The starting design was a nanobody directed at a putative phage metallopeptidase domain-containing protein, and the model could not settle on how it sat against that target. All structures and binding effects described here were computed, not measured. Residues are numbered sequentially along each chain, not by an antibody scheme.

Target sequence: MEHRQINENYRVIAEKLIAQEPALAYIKDSRVKITYLESDSTKKDGRERLVLGECEKVAAKNRWAIPSDFTITLFRNNLVGLSEEQIKTVMFHELLHVGIEPGADGEETYSVRKHDLEDFKEIIDRYGTDWSRVARKAE

Starting nanobody: QWQLVESGGGLVQAGGSLRLSCTASGFTDDNLSMGWYRQTAGNEREWVAFISIGGSTDYADSVKGRFTISRDNAKNTVYLQMNSLKPEDTAVYYCAAISFIEDVQSWGQGTPVTVSS

Predicted structure:
Amino acid sequence: MEHRQINENYRVIAEKLIAQEPALAYIKDSRVKITYLESDSTKKDGRERLVLGECEKVAAKNRWAIPSDFTITLFRNNLVGLSEEQIKTVMFHELLHVGIEPGADGEETYSVRKHDLEDFKEIIDRYGTDWSRVARKAE
Amino acid sequence: QWQLVESGGGLVQAGGSLRLSCTASGFTDDNLSMGWYRQTAGNEREWVAFISIGGSTDYADSVKGRFTISRDNAKNTVYLQMNSLKPEDTAVYYCAAISFIEDVQSWGQGTPVTVSS
Repeated sequence: MEHRQINENYRVIAEKLIAQEPALAYIKDSRVKITYLESDSTKKDGRERLVLGECEKVAAKNRWAIPSDFTITLFRNNLVGLSEEQIKTVMFHELLHVGIEPGADGEETYSVRKHDLEDFKEIIDRYGTDWSRVARKAE
Repeated sequence: QWQLVESGGGLVQAGGSLRLSCTASGFTDDNLSMGWYRQTAGNEREWVAFISIGGSTDYADSVKGRFTISRDNAKNTVYLQMNSLKPEDTAVYYCAAISFIEDVQSWGQGTPVTVSS
């Protein structure tokens, strides 16, 4: 059976990204609440690829029990072998799925953005290099 | 769907060189970051080298300066040039392809490398 639990290391990674990355400033400036989870599932997609992470919206009717607007889950067994910088890139991609728009009376409305954003590709290529250098100790 | 085929492994004397190749097939619209991992008996896999679709590279400290990763995007092939090989480089080397757009990866079956003293 799948077991999920809060992962504080993922939260620290995510909140540092939100604080530092211009592409995530819309999250920083919002009231959105995100819970960061790990899963022990070896989840695969419909093409038999190992799923590294997912971002899910919490339905409004369930907010009384899950006091967050989104959950971001990383699948720890599928992350084996990835560097710390690669895990940061996975988290960055999952955070970009957080969609926030103004609603009635200035309240925020939330959605999960789709994978068809061309900006993901460019950001990942750029940050993959920069994050690799930032993550290493000075030489 | 993704198939990754490694080649180039074998037996080599310490100080020698090997060149590994990995060809990815079966993908359609994915932009792939590709890399090499290795595993010795009784240990977890460790990453060795990574190359992004844009050509940016990174290496594990243990191989930096000795190994070079490169890619041919027209052939969807990644290469690992391994120079100045040491007995501790003995492992099964796995090719991996990662899509950070979809947050998924696949691994090849591995190619063994043995470095004798």

The first variant put leucine in place of Gln105, in the nanobody's CDR3 loop, where the glutamine had no reliable contacts. Per the model, this edit probably impaired recognition of the target. The variant could not be placed reliably either, so no contact explained the loss, and the starting design remained the parent sequence.

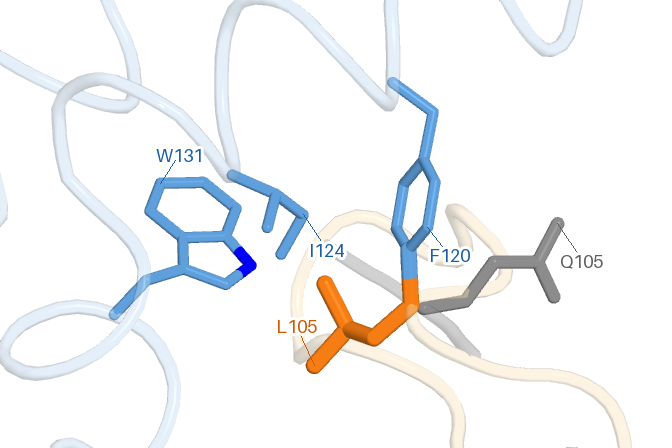
Leucine (orange) in place of Gln105 (gray), with the old binder laid onto the new pose and target Phe120, Ile124 and Trp131 in blue. Throughout, dashed lines are the polar contacts of just the one model drawn; the discussion ignores those that don't recur across predictions.

Next came methionine in place of Val104, a neighboring CDR3 residue with equally uncertain partners. Predicted affinity was neither gained nor lost. The longer, more flexible side chain left the binding mode unresolved and was not kept.

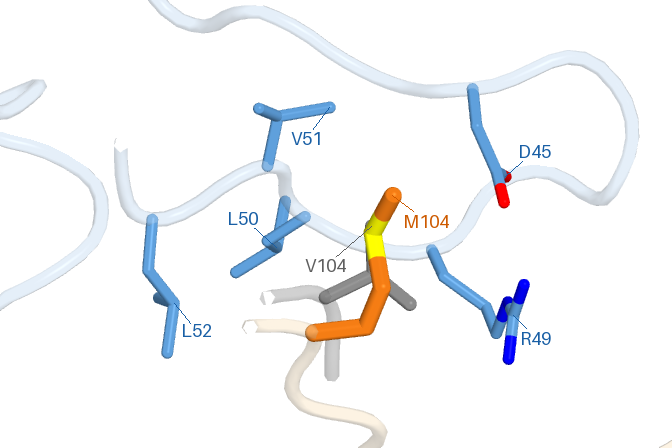
Methionine in place of Val104, with target Asp45 and Arg49 through Leu52.

Another variant combined valine in place of Ile53, in CDR2, with tyrosine in place of Val104. Neither original residue had a dependable position on the target. Modelled binding after these edits was weaker. With the complex still uncertain, the loss could not be assigned to either edit, and both were dropped.

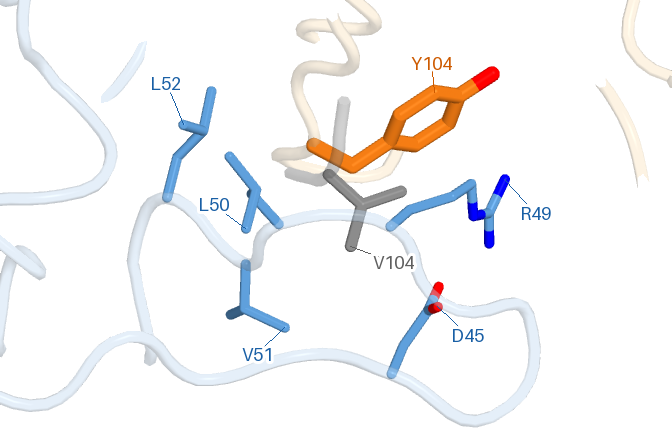
Tyrosine in place of Val104, with target Asp45 and Arg49 through Leu52.

Leucine in place of Ile101 was then paired with leucine in place of Gln105, both at CDR3 sites without established contacts. Per the model, the pair probably impaired recognition. No trustworthy arrangement emerged to show why, and the parent sequence stood.

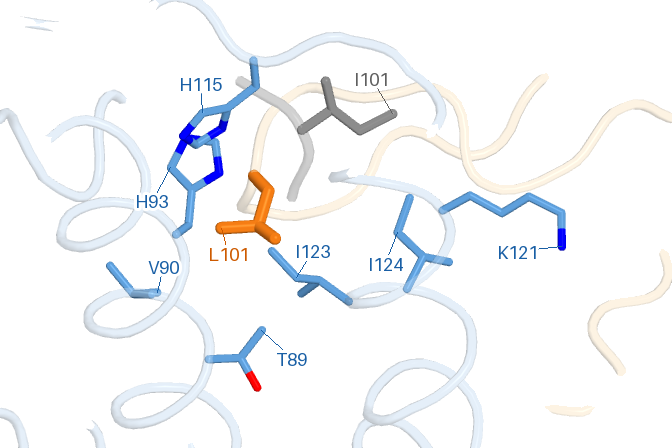
Leucine in place of Ile101, with target residues including His93, His115, Lys121 and Ile124.

Leucine in place of Val104 added one carbon to a side chain whose partners were still unknown. As a result, predicted affinity was lost, again without a structural explanation, and valine stayed. None of the variants carrying a larger residue here had improved on it.

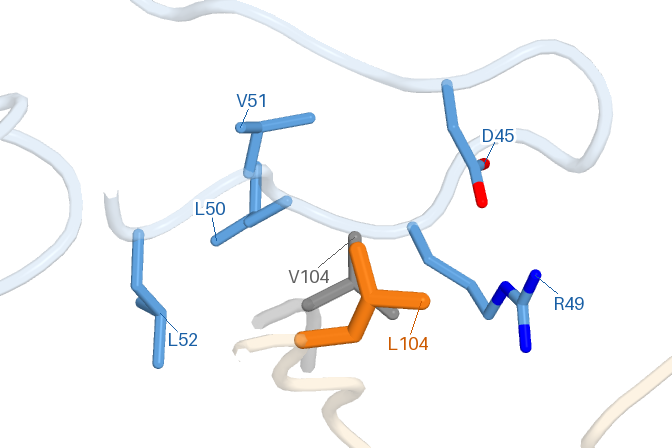
Leucine in place of Val104, with target Asp45 and Arg49 through Leu52.

Asparagine in place of Asp103 exchanged a charged CDR3 side chain, also without defined contacts, for a neutral one of similar shape. Computed binding was stronger, and the nanobody now took a well-defined position. Asn103 formed a backbone-to-backbone hydrogen bond with target Leu52 and nestled against Leu52, Val90 and His93. Its side chain hydrogen-bonded to target Glu94 and the backbone of Val90. An amide can donate hydrogen bonds to such acceptors, whereas a charged aspartate cannot and would probably be repelled by Glu94. This variant became the parent sequence.

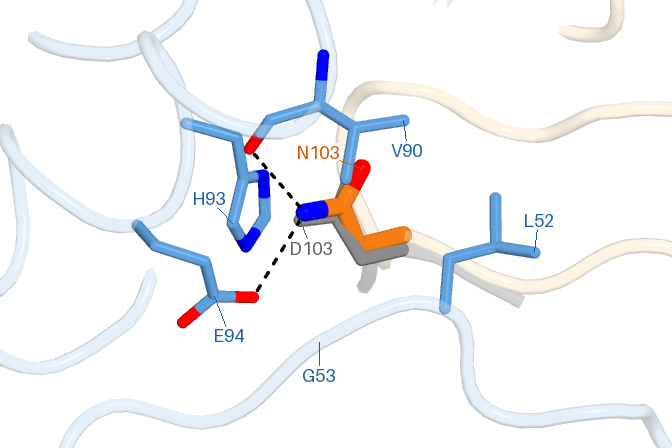
Asparagine in place of Asp103, with target Leu52, Gly53, Val90, His93 and Glu94.

In CDR2, isoleucine was tried in place of Ser52, which rested against target Thr129. Per the model, the edit probably left recognition intact. Isoleucine only grazed target Gly128 and Ser132, suggesting that its extra hydrophobic surface found little to cover. Serine was retained.

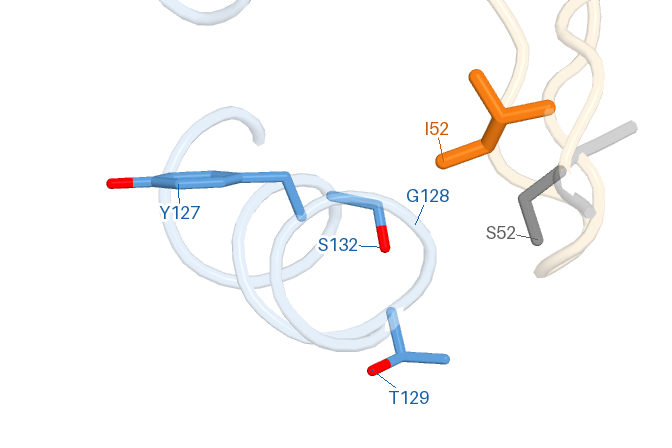
Isoleucine in place of the binder's Ser52, with target Tyr127, Gly128, Thr129 and Ser132.

The next variant carried tyrosine in place of Ile101, whose side chain lay against target Ile124 and whose backbone hydrogen-bonded to His93. Predicted affinity neither rose nor fell appreciably. Tyrosine preserved the backbone bond and leaned instead on target His115, Phe120 and Lys121, while the binder's Phe50 gained contact with target Trp131. One set of packing partners had apparently been traded for another of similar value, and the edit was not kept.

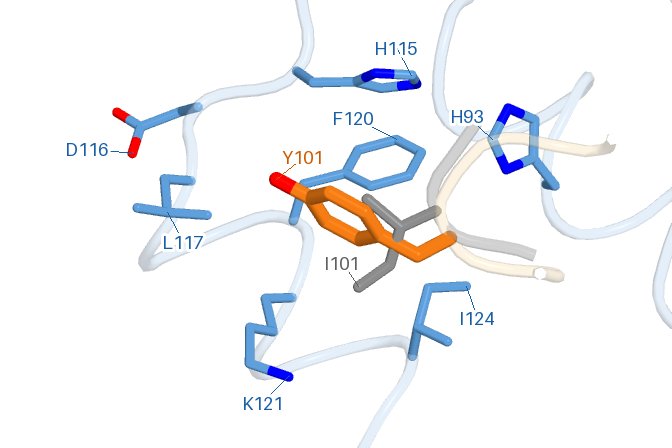
Tyrosine in place of Ile101, with target residues including His93, His115, Phe120, Lys121 and Ile124.

In CDR1, asparagine went in place of Thr28, which only brushed target Arg47. Modelled binding was about the same. Asparagine made no lasting contact, but there had probably been little to lose at this edge of the interface. The parent sequence was unchanged.

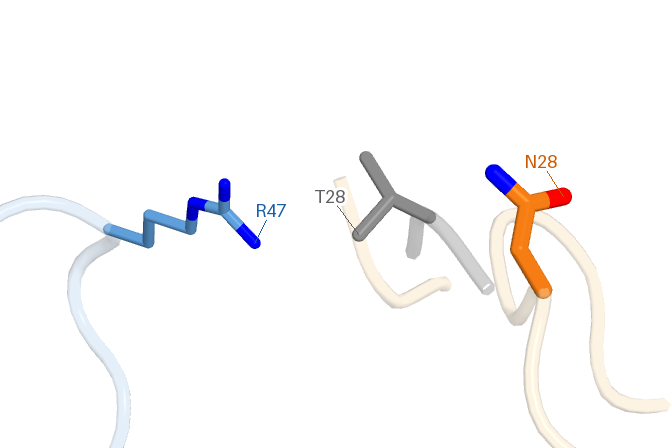
Asparagine in place of Thr28, with target Arg47.

Leucine in place of Gln105 was then tested with Asn103 present. The glutamine paired its backbone with that of target Leu50, lay against Leu50 and Leu52, and hydrogen-bonded to the backbone of Asn78. Per the model, the edit probably enhanced recognition. Leucine gave up the Asn78 bond but kept the backbone pairing and both leucine neighbors, which plausibly suited a nonpolar side chain better. Elsewhere, the binder's Trp2 and Gly26 gained hydrogen bonds with target Arg47, and its Asn31 met target Lys121.

Leu105 joined the parent sequence. The same edit had been unfavorable in the starting design, which suggests that it paid off only once Asn103 had seated the loop.

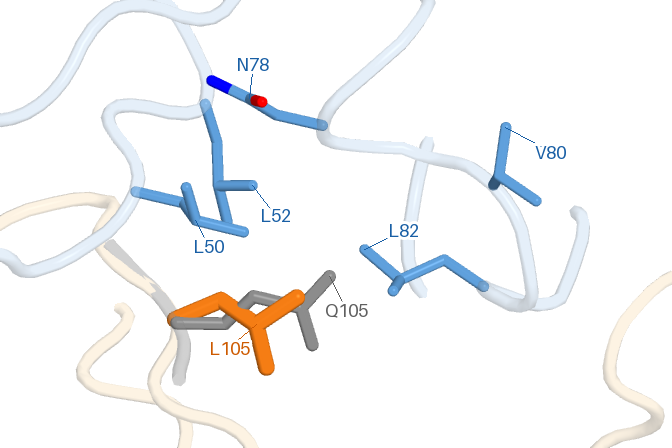
Leucine in place of Gln105, with target Leu50, Leu52, Asn78, Val80 and Leu82.

Leucine was next put in place of Asn103, whose amide bonded to target Glu94 and the Val90 backbone. As a result, predicted affinity was lost. Leucine kept the backbone pairing with target Leu52 and fitted against Gly53, Val90, His93 and Glu94, but its side chain could form no hydrogen bonds. The binder also lost its bonds from Thr28 to target Arg47 and from Ile101 to target His93, along with a contact between Glu102 and target His115. Filling this site was apparently no substitute for satisfying its polar groups, and Asn103 stayed.

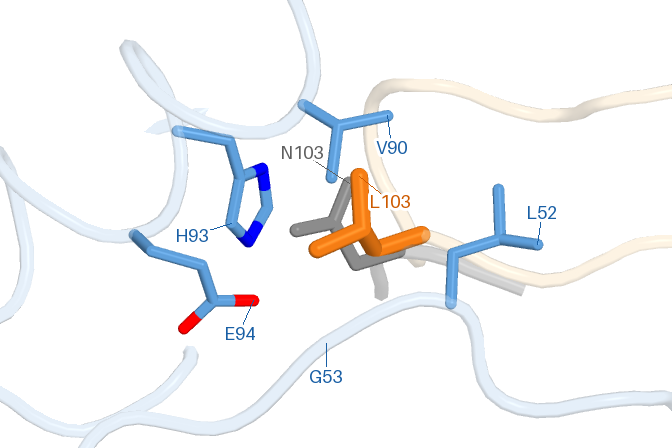
Leucine in place of Asn103, with target Leu52, Gly53, Val90, His93 and Glu94.

Glycine in place of Phe100 came together with asparagine in place of Ile101. In CDR3, the phenylalanine covered Gln86, Thr89, Val90 and Ile124 on the target's helices, and the isoleucine touched Lys121. Both backbones bonded to target His93, and that of Ile101 also to His115. Computed binding was far weaker, and the nanobody no longer had a reliable placement. Lost hydrophobic surface and a more flexible loop were likely causes, although neither edit was tested alone. Both were discarded.

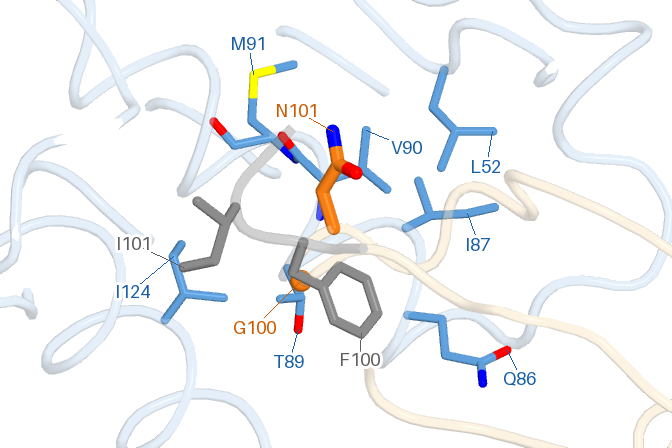
Glycine in place of Phe100 and asparagine in place of Ile101, laid onto the earlier design's pose, with target residues including Gln86, Thr89, Val90 and Ile124.

Glutamate in place of Asn31 put a negative charge at a CDR1 position that touched target Lys121. Per the model, recognition probably remained intact. The glutamate found no steady partner. Instead, the binder's Asp30 formed a salt bridge with target Lys121 while approaching the like-charged Asp125, and its Tyr37 bonded to the backbone of target Val80. Hydrogen bonds from Gly26 and Thr28 to target Arg47 disappeared, as did the packing of Asn103 against target Leu52. The gains and losses seemed to cancel, and the edit was not kept.

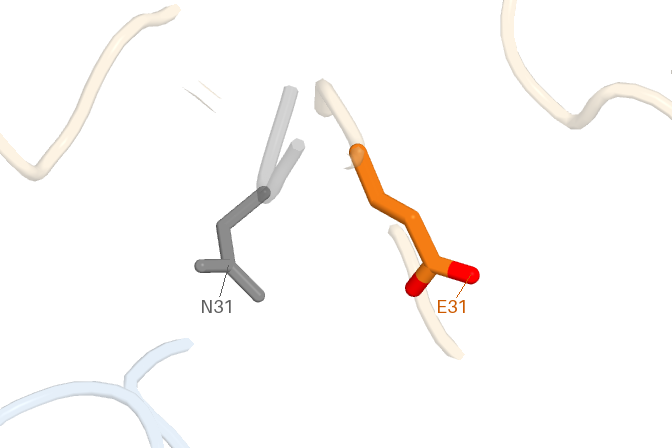
Glutamate in place of Asn31, with the old binder laid onto the new pose and no target residue near enough to draw.

Asparagine in place of Asp58, in CDR2, was combined with valine in place of Ile98, in CDR3. The aspartate had no persistent contact, and the isoleucine only skimmed target Leu52 and Gln86. The result was a large gain in predicted affinity. The nanobody shifted, with Asn58 hydrogen-bonding to the backbone of target Gly81 and Val98 lightly touching Leu52 and Leu82. The binder's Ser33 gained a bond to target Gln86, and its framework Trp47 settled against Val80 and Gly81. In exchange, its Trp2 and Gly26 lost their bonds to target Arg47, and Trp2 left Arg49.

A neutral amide may have suited the target's loop better, and the smaller valine may have allowed the shift, but their contributions could not be separated. Both were carried forward.

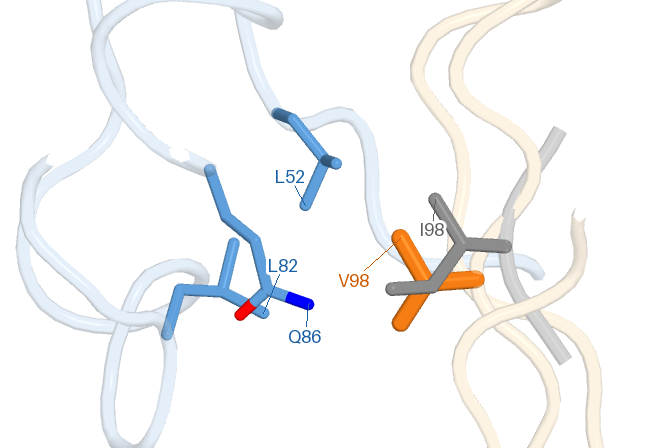
Valine in place of Ile98, with target Leu52, Leu82 and Gln86.

Histidine in place of Phe50 was paired with tyrosine in place of Leu105. The CDR2 phenylalanine lay over target Gly81 and Leu82, while the leucine met target Leu50 through both packing and a backbone bond. Modelled binding was far weaker. Histidine made only glancing contact with target Gly81, Leu82 and Gln86, and Asn58 lost its bond to Gly81. Tyrosine kept the backbone pairing and touched target Leu50, Leu52 and Asn78. New contacts from the binder's Trp2 to target Arg49 and from Tyr37 to target Val80 did not compensate. A loosened hold on the Gly81 loop was a plausible cause, though either edit could have been responsible, and neither was kept.

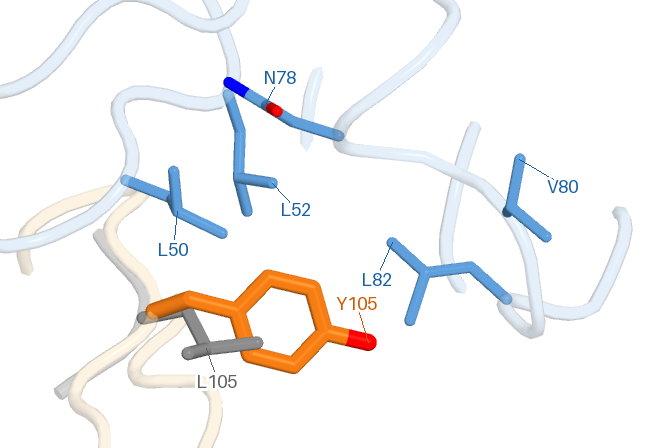
Tyrosine in place of Leu105, with target Leu50, Leu52, Asn78, Val80 and Leu82.

The best design therefore carried Asn58, Val98, Asn103 and Leu105. It had a confidently modelled interface and was predicted to bind far better than the starting nanobody.

Final sequence: QWQLVESGGGLVQAGGSLRLSCTASGFTDDNLSMGWYRQTAGNEREWVAFISIGGSTNYADSVKGRFTISRDNAKNTVYLQMNSLKPEDTAVYYCAAVSFIENVLSWGQGTPVTVSS

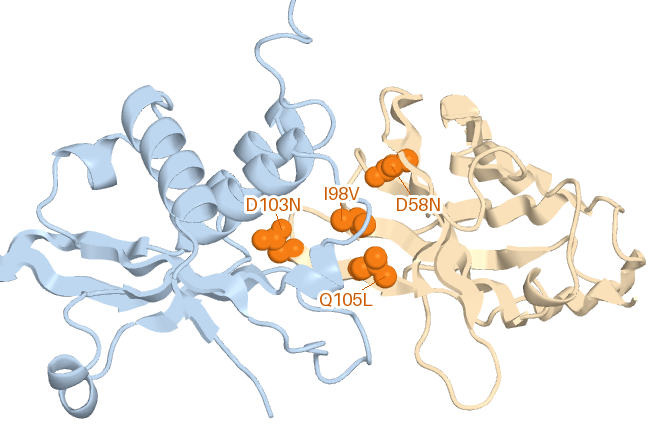
The whole final complex, with the target pale blue, the binder pale orange and the side chains that differ from the start as orange spheres.

Against this target, the predictions favored a CDR3 whose backbone paired with target Leu52 and Leu50 through positions 103 and 105. Position 103 did best with an amide that could bond to target Glu94 and the Val90 backbone, and with that in place, position 105 preferred leucine to glutamine. Aromatic Phe100 and a bulky residue at 101, either isoleucine or tyrosine, covered the target's helices while their backbones engaged His93. Nearby, Glu102 formed a salt bridge with target Arg49, against which Val104 also rested. A second patch set the binder's aromatic Trp47 and Phe50 and neutral Asn58 against the target loop from Val80 to Leu82, with valine at 98 and Ser33 bonding to target Gln86.

The predictions disfavored aspartate or leucine at 103, stripping the hydrophobic side chains from 100 and 101 together, and combining histidine at 50 with tyrosine at 105. The edits at binder positions 28, 31 and 52 made little difference, and larger residues at 104, tested only before the loop was seated, offered no predicted benefit.